Antibody variants against a bacterial glutathione S-transferase N-terminal domain-containing protein

Target: MLELYQFEECPYSTQVRLKMSEWEIDYVLRNVSKLKPKRRRLKKVSGQTGVPTLIDSGRNVIIPGDEKKIIAYLRKHYRPTSIY

Starting antibody, with VH and VL each numbered sequentially: VH: EVQLVESGGGLVQPGGSLRLSCAASGFSLSYYAMHWVRQAPGKGLEWVAVIDDDGVPLAYADSVKGRFTISADTSKNTAYLQMNSLRAEDTAVYYCARTMDESYPILEYWGQGTLVTVSS VL: DIQMTQSPSSLSASVGDRVTITCRASQDVLNFFAWYQQKPGKAPKLLIYSASKLQSGVPSRFSGSGSGTDFTLTISSLQPEDFATYYCQQNFSRSSTFGQGTKVEIK

This is the structural model for those sequences.
Amino acid sequence: MLELYQFEECPYSTQVRLKMSEWEIDYVLRNVSKLKPKRRRLKKVSGQTGVPTLIDSGRNVIIPGDEKKIIAYLRKHYRPTSIY
Amino acid sequence: EVQLVESGGGLVQPGGSLRLSCAASGFSLSYYAMHWVRQAPGKGLEWVAVIDDDGVPLAYADSVKGRFTISADTSKNTAYLQMNSLRAEDTAVYYCARTMDESYPILEYWGQGTLVTVSS
Amino acid sequence: DIQMTQSPSSLSASVGDRVTITCRASQDVLNFFAWYQQKPGKAPKLLIYSASKLQSGVPSRFSGSGSGTDFTLTISSLQPEDFATYYCQQNFSRSSTFGQGTKVEIK
Repeated sequence: MLELYQFEECPYSTQVRLKMSEWEIDYVLRNVSKLKPKRRRLKKVSGQTGVPTLIDSGRNVIIPGDEKKIIAYLRKHYRPTSIY
Repeated sequence: EVQLVESGGGLVQPGGSLRLSCAASGFSLSYYAMHWVRQAPGKGLEWVAVIDDDGVPLAYADSVKGRFTISADTSKNTAYLQMNSLRAEDTAVYYCARTMDESYPILEYWGQGTLVTVSS
Repeated sequence: DIQMTQSPSSLSASVGDRVTITCRASQDVLNFFAWYQQKPGKAPKLLIYSASKLQSGVPSRFSGSGSGTDFTLTISSLQPEDFATYYCQQNFSRSSTFGQGTKVEIK
């Protein structure tokens, strides 16, 4: 299961959401506060408070606070082929 | 009440180094990303670098990559720009700026700027 | 990098005129876009964020519109204090970029 920790106004989170939409990837959206100290759940599950953070529980992967790395990971493991 | 004060600018020869400081007051650097933006005399604004609120450099402009290093010391509430291998085209007023709340790249508060002149 | 192109580079207008400045991004930046005002010898001041939202303390004669690649700053009735240079900025990428600026001169 893919989970994306983010807040809606974050442009870096938006870059990830746009790619997940383009590549038709299902995920659970996990909203956090704009204020890093209030991101207690994200701190507990990932050990840090940066967004976007991707958690792939099916693969035991956490990609904290780096939209470029998240997109590269999704491209490698979840991008569908364009061939029928 | 939010204030940003840049310092450390001056005259330096090509190939030299300077370190700029951005002393913040009225807020904690541990909650906001900080940016450096520069403006050459008579020219427009050029974004330079950004550091996350946990002191991690996030990005640099291509024109400064490998030469400039952004850093922060949260215990001193101060951001820094270490500028090495300076060139004439680095001559500018250097501003530090703080993002709006946690909406990282919108630059709500700006310092007064510090002038860096790179000339033989 | 995302290139931001402003038009015009400069303009002259009279007090009371409606002034329009445009900015085009080289790729879609959605609404991650801001306008700044800079007066000579001063730091830039945020006017508009998220393409159309007015920053606190900015007069209502300023407005922003657009999304994607084409953005507009409008001053509905130019005032003497609006003599300044205006910059657009995309903030979709961490490597943010500014337009080259538009100088507004009062006749």

Every structure and binding outcome here comes from computation rather than experiment.

What does VH V56T, in CDR-H2, do to the starting design? Predicted binding is essentially unchanged. Neither valine nor the similarly shaped, more polar threonine holds a steady contact with the target. VH Glu102 loses touch with target Lys34, and the starting sequence remains the working design.

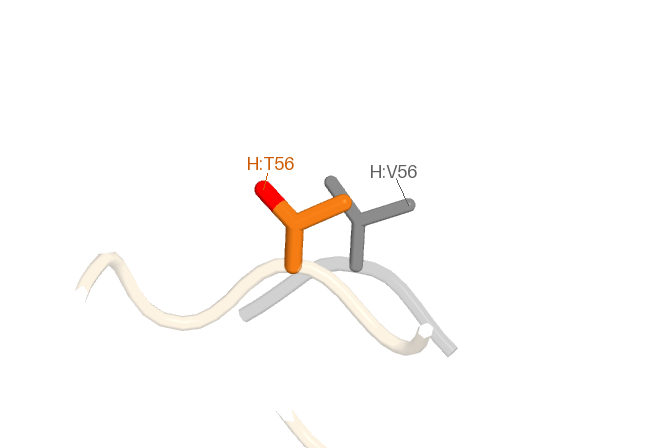
VH V56T has no target residue near enough to draw; close-ups show old side chains in gray, new ones in orange and target residues in blue. Each close-up shows one of several predicted models, with close polar atoms joined by dashes; the text counts only contacts that most of the models share.

How does the neighboring mutation VH G55Y fare? It ranks better and is carried forward. Neither glycine nor tyrosine makes a steady target contact, so the effect may be indirect, perhaps through a less flexible loop. Elsewhere, VL Arg94 gains a hydrogen bond to the backbone of target Val51, while VH Glu102 again leaves target Lys34.

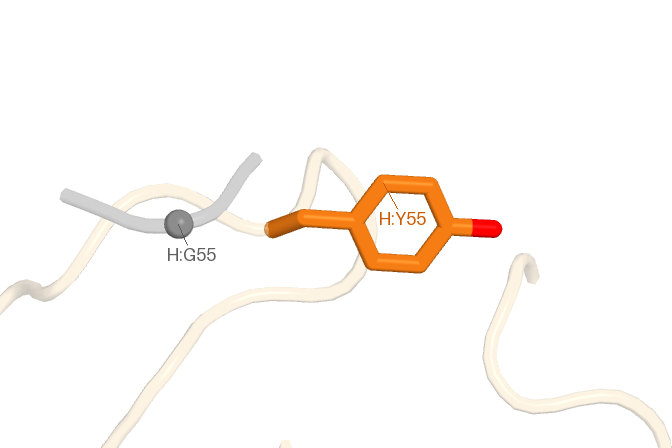
VH G55Y is shown with no target residue in drawing range.

What follows from pairing VH V56D with VH M100S in CDR-H3? Computed binding goes up, and both join the working design. Each replaces a hydrophobic side chain with a polar one, but neither position steadily touches the target before or after. The contacts do not explain the gain, and neither mutation can take the credit alone.

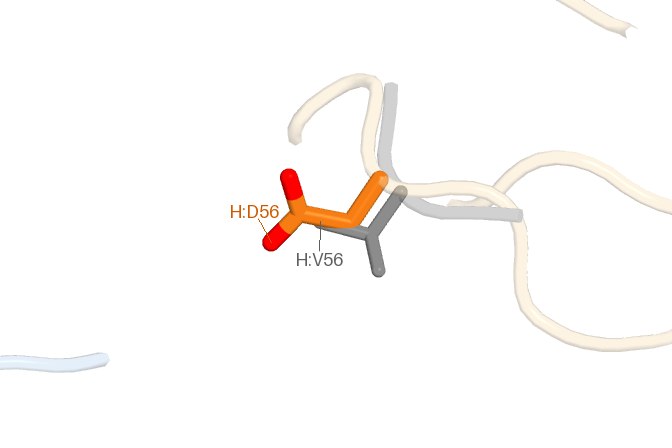
VH V56D appears without any nearby target residue.

What happens with VH Y104R in CDR-H3 and VL R94Q in CDR-L3? The variant ranks far worse and is dropped. VH Tyr104 lies against target Phe7, Cys10, Pro11 and Tyr12, a largely nonpolar patch suited to a ring, whereas arginine there contacts only Glu9. VL Arg94 packs against target Tyr12 and Glu67, forms a salt bridge with Glu67 and hydrogen-bonds to the Val51 backbone; neutral glutamine keeps only the Tyr12 contact. The antibody shifts, and VH Ser103 gains a hydrogen bond to the target Lys34 backbone. Either mutation, or both, could account for the decline.

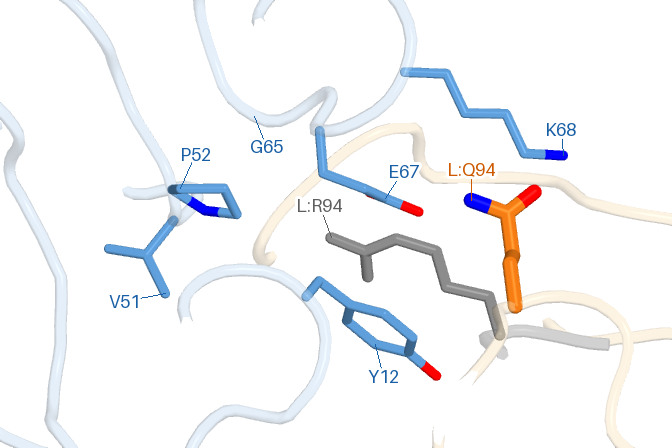
VL R94Q is shown with target Tyr12, Val51, Pro52, Gly65, Glu67 and Lys68.

What is the effect of VL R94G alone? It is predicted to weaken binding greatly and is not kept. Glycine has no side chain to take over arginine's packing, salt bridge or hydrogen bond. The variant cannot be placed reliably on the target, which suggests that VL Arg94 anchors the complex.

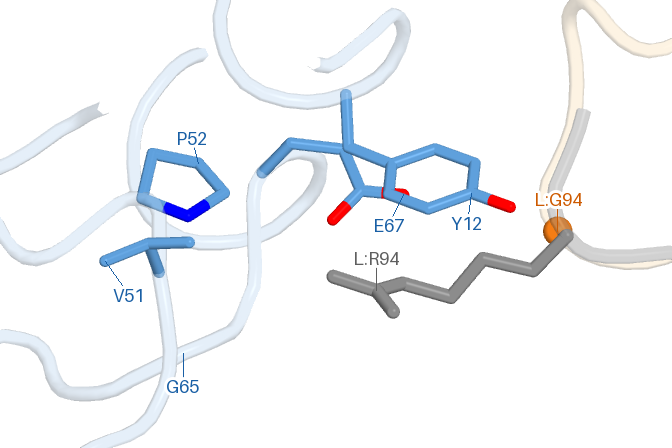
VL R94G, laid onto the earlier design's pose, is shown with target Tyr12, Val51 and Glu67.

How do VH D101E and VH Y104F, both in CDR-H3, compare with the working design? They rank about level with it and are set aside. VH Asp101 only grazes target Lys34, while the longer glutamate rests against Leu35. Phenylalanine at 104 retains target Phe7, Pro11 and Tyr12 but loses Cys10.

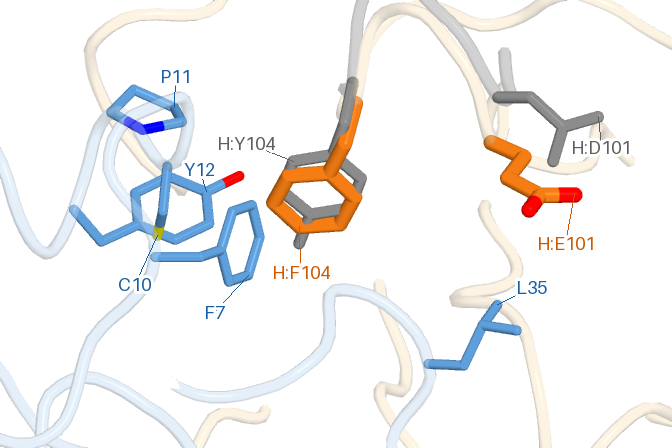
VH D101E and Y104F are shown with target Phe7, Cys10, Pro11, Tyr12 and Leu35.

And VH Y104F by itself? Predicted binding is again about the same, so tyrosine stays. The ring keeps the same three partners and gives up target Cys10. The tyrosine hydroxyl therefore seems dispensable, with the aromatic ring probably doing the useful work.

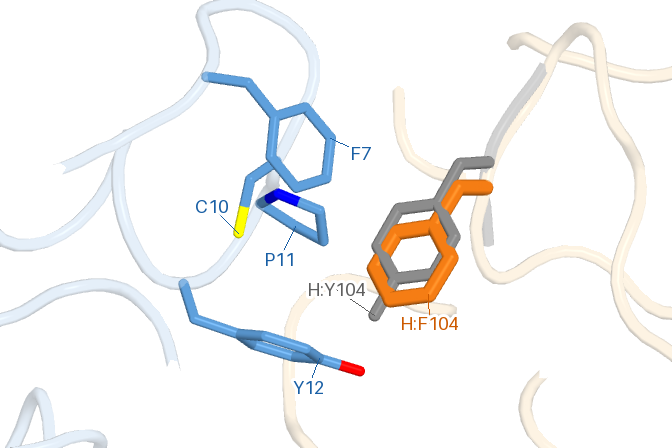
VH Y104F is shown with target Phe7, Cys10, Pro11 and Tyr12.

What does VL R94L do? Computed binding goes down sharply, and arginine is retained. Leucine offers nonpolar bulk, but its side chain can neither pair with target Glu67 nor hydrogen-bond to Val51, and no reliable arrangement of the complex emerges. Taken with glycine and glutamine, this suggests a need for a long, positively charged side chain.

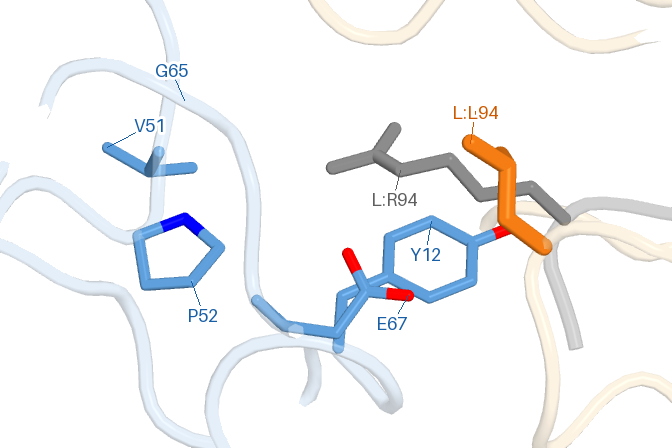
VL R94L is shown with target Tyr12, Val51, Pro52, Gly65 and Glu67.

What comes of combining VH D52S and VH D53A, in CDR-H2, with VL R94K? Predicted binding is reduced, and none is kept. At VH 52, a salt bridge to target Lys36 becomes a hydrogen bond, and VH 53 loses its packing against that lysine. VL Lys94 preserves the Tyr12 contact and Glu67 salt bridge, but not the hydrogen bond to Val51.

The antibody also shifts, and VH Tyr104 loses target Phe7, Pro11 and Tyr12. In exchange, VH Asp54 hydrogen-bonds to target Thr49, and VH Glu102 contacts target Lys36 and forms a salt bridge with Arg39. These gains apparently fall short, though no single mutation can be blamed.

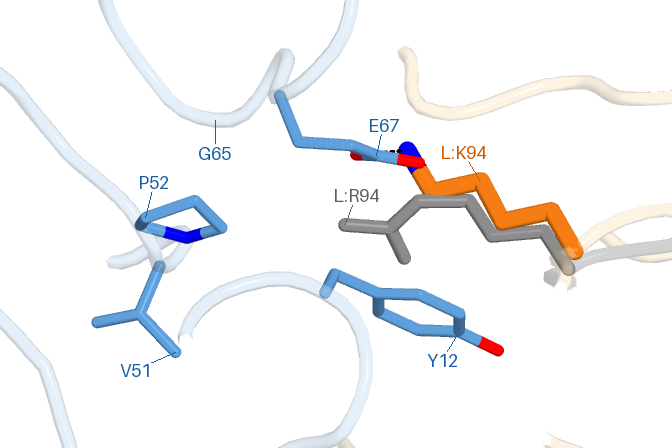
VL R94K is shown with target Tyr12, Val51, Pro52, Gly65 and Glu67.

How does VL R94K fare alongside VH Y31L in CDR-H1? The predicted effect is negative, so the working design stands. VH Tyr31 spans target Leu35 and Pro37, while the smaller leucine reaches only Pro37. VL Lys94 again keeps the salt bridge and misses Val51, and VL Phe32 picks up target Cys10. Arginine's branched tip may serve two partners better than lysine's single amine, but lysine is never tested alone.

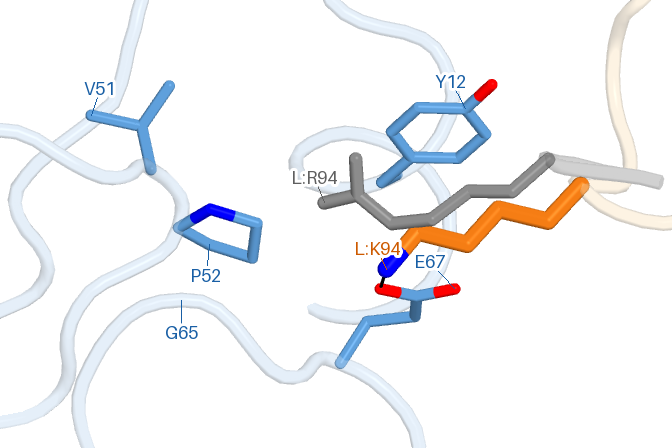
VL R94K is drawn among target Tyr12, Val51 and Glu67.

What about VH L58K in CDR-H2, VH D101L in CDR-H3 and VL N91L in CDR-L3? Together they rank better and enter the working design. Where VH Asp101 brushed target Lys34, leucine hydrogen-bonds to it through its own backbone and packs against Leu35, a natural hydrophobic partner. VH 58 has no steady contact either way, and VL 91 still only skims target Pro11 and Tyr12. VH Tyr55 gains target Gly50, and VL Phe32 gains Cys10. The credit belongs to the group, especially as glutamate at 101 also reached Leu35 without benefit.

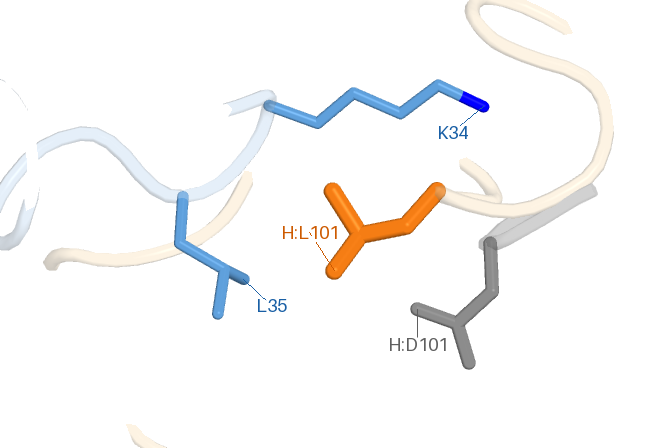
VH D101L is shown with target Lys34 and Leu35.

What results from VH A33F in CDR-H1 plus VH D56T? Predicted binding stays roughly level, and the pair is not adopted. VH Ala33 scarcely touches target Lys36, whereas phenylalanine packs against Tyr12. VH Thr56 grazes target Gly50 and Gly65, where aspartate had no steady contact. VH Tyr55 moves from target Gly50 to Gln48, and VL Arg94 loses its hydrogen bond to Val51, so gains and losses may cancel.

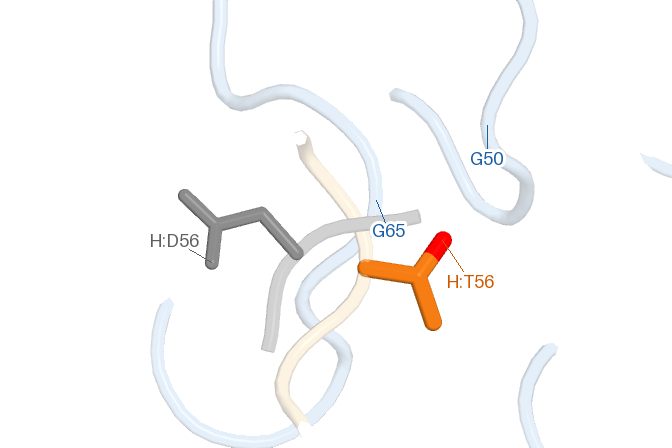
VH D56T is shown with target Gly50 and Gly65.

What does VH D54E, in CDR-H2, change? The ranking hardly moves, and aspartate stays. VH Asp54 hydrogen-bonds to target Thr49, while the longer glutamate finds no steady partner. VH Tyr55 again trades target Gly50 for Gln48. The Thr49 bond seems to be worth little, or its loss is offset.

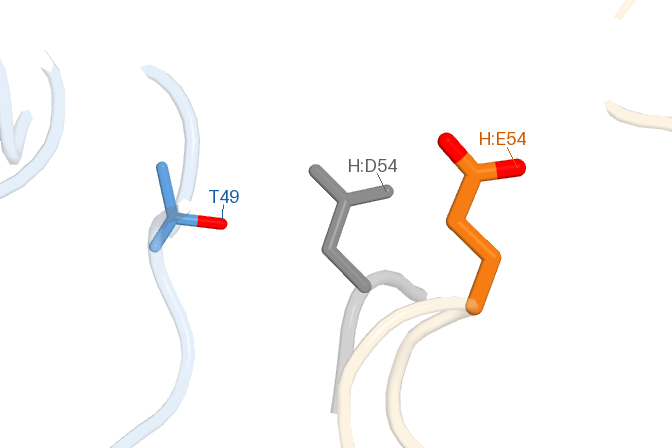
VH D54E is shown with target Thr49.

How does VH D56T behave on its own? It is predicted to strengthen binding and is carried forward. Unlike aspartate, threonine hydrogen-bonds to the backbone of target Gly65. VH Tyr55 leaves target Gly50 for Gln48 and Pro64, and VH Asp53 gains a salt bridge to target Lys36. Threonine made no steady contact in the starting design, so its value appears to depend on its surroundings. The comparison also suggests that VH A33F masks this benefit when the two are paired.

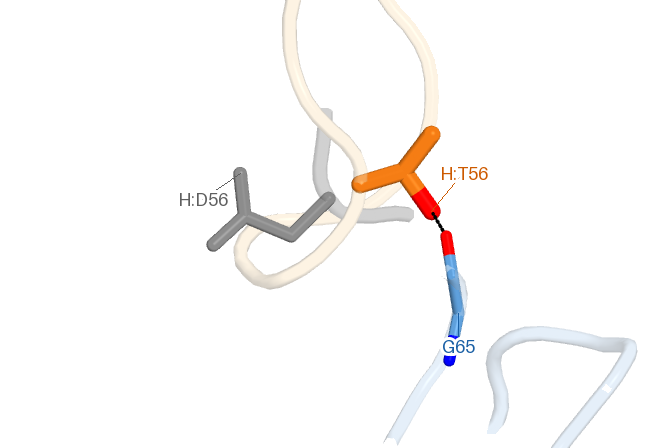
VH D56T is shown with target Gly65.

What is the effect of VL S96P in CDR-L3? Predicted binding is improved, and the mutation is kept. Neither serine nor proline steadily touches the target, so contacts offer no explanation. Proline might stiffen the loop carrying VL Phe92 and Arg94.

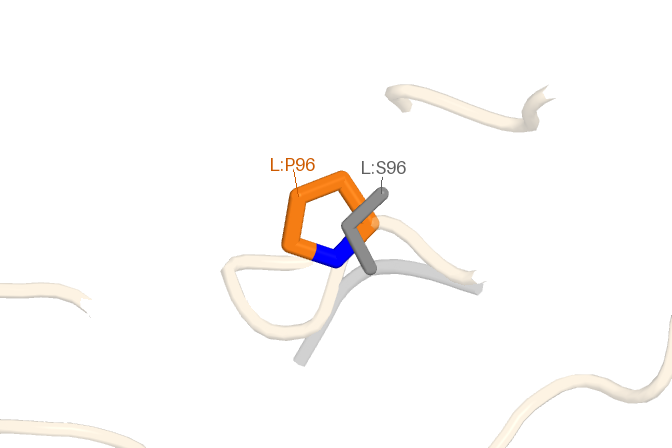
VL S96P is shown with no target residue close enough to draw.

This variant is the best overall, ranking far better than the start, with a confidently predicted interface. It carries VH G55Y, V56T, L58K, M100S and D101L, plus VL N91L and S96P.

Final design: VH: EVQLVESGGGLVQPGGSLRLSCAASGFSLSYYAMHWVRQAPGKGLEWVAVIDDDYTPKAYADSVKGRFTISADTSKNTAYLQMNSLRAEDTAVYYCARTSLESYPILEYWGQGTLVTVSS VL: DIQMTQSPSSLSASVGDRVTITCRASQDVLNFFAWYQQKPGKAPKLLIYSASKLQSGVPSRFSGSGSGTDFTLTISSLQPEDFATYYCQQLFSRSPTFGQGTKVEIK

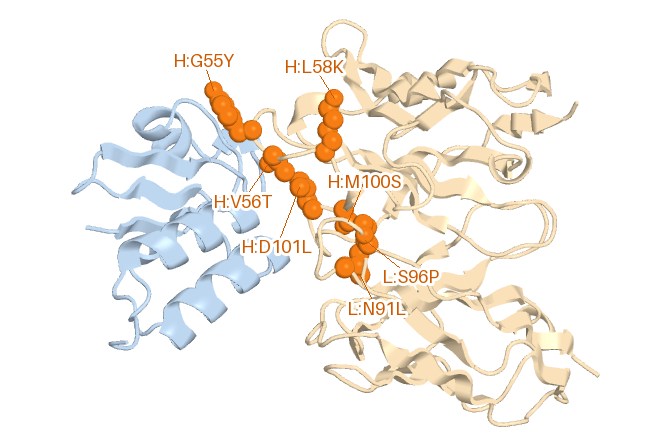
The final complex shows the target in pale blue, the antibody in pale orange and side chains that differ from the start as orange spheres.

The predictions most clearly favor arginine at VL 94, reaching target Tyr12, Glu67 and the Val51 backbone. They also favor an aromatic ring, tyrosine or phenylalanine, at VH 104 against target Phe7, Pro11 and Tyr12. VH Pro105 and VL Phe32 add packing around target Pro11, and VL Phe92 engages Gln15, though none of these three is varied.

In the favored design, acidic VH Asp52 and Asp53 meet target Lys36, while VH Leu101 and Tyr31 supply nonpolar surfaces for target Leu35 and Pro37; the evidence here comes from combined mutations. VH Tyr55 rests on target Gln48 and Pro64, the small, polar VH Thr56 bonds to Gly65, and VH Pro57 lies against Asp66. Proline is favored at VL 96 despite having no steady contact.

Above all, the predictions argue against uncharged replacements at VL 94. Less directly, they caution against lysine there, arginine at VH 104, leucine at VH 31, added bulk at VH 33 and removal of the acidic pair facing target Lys36.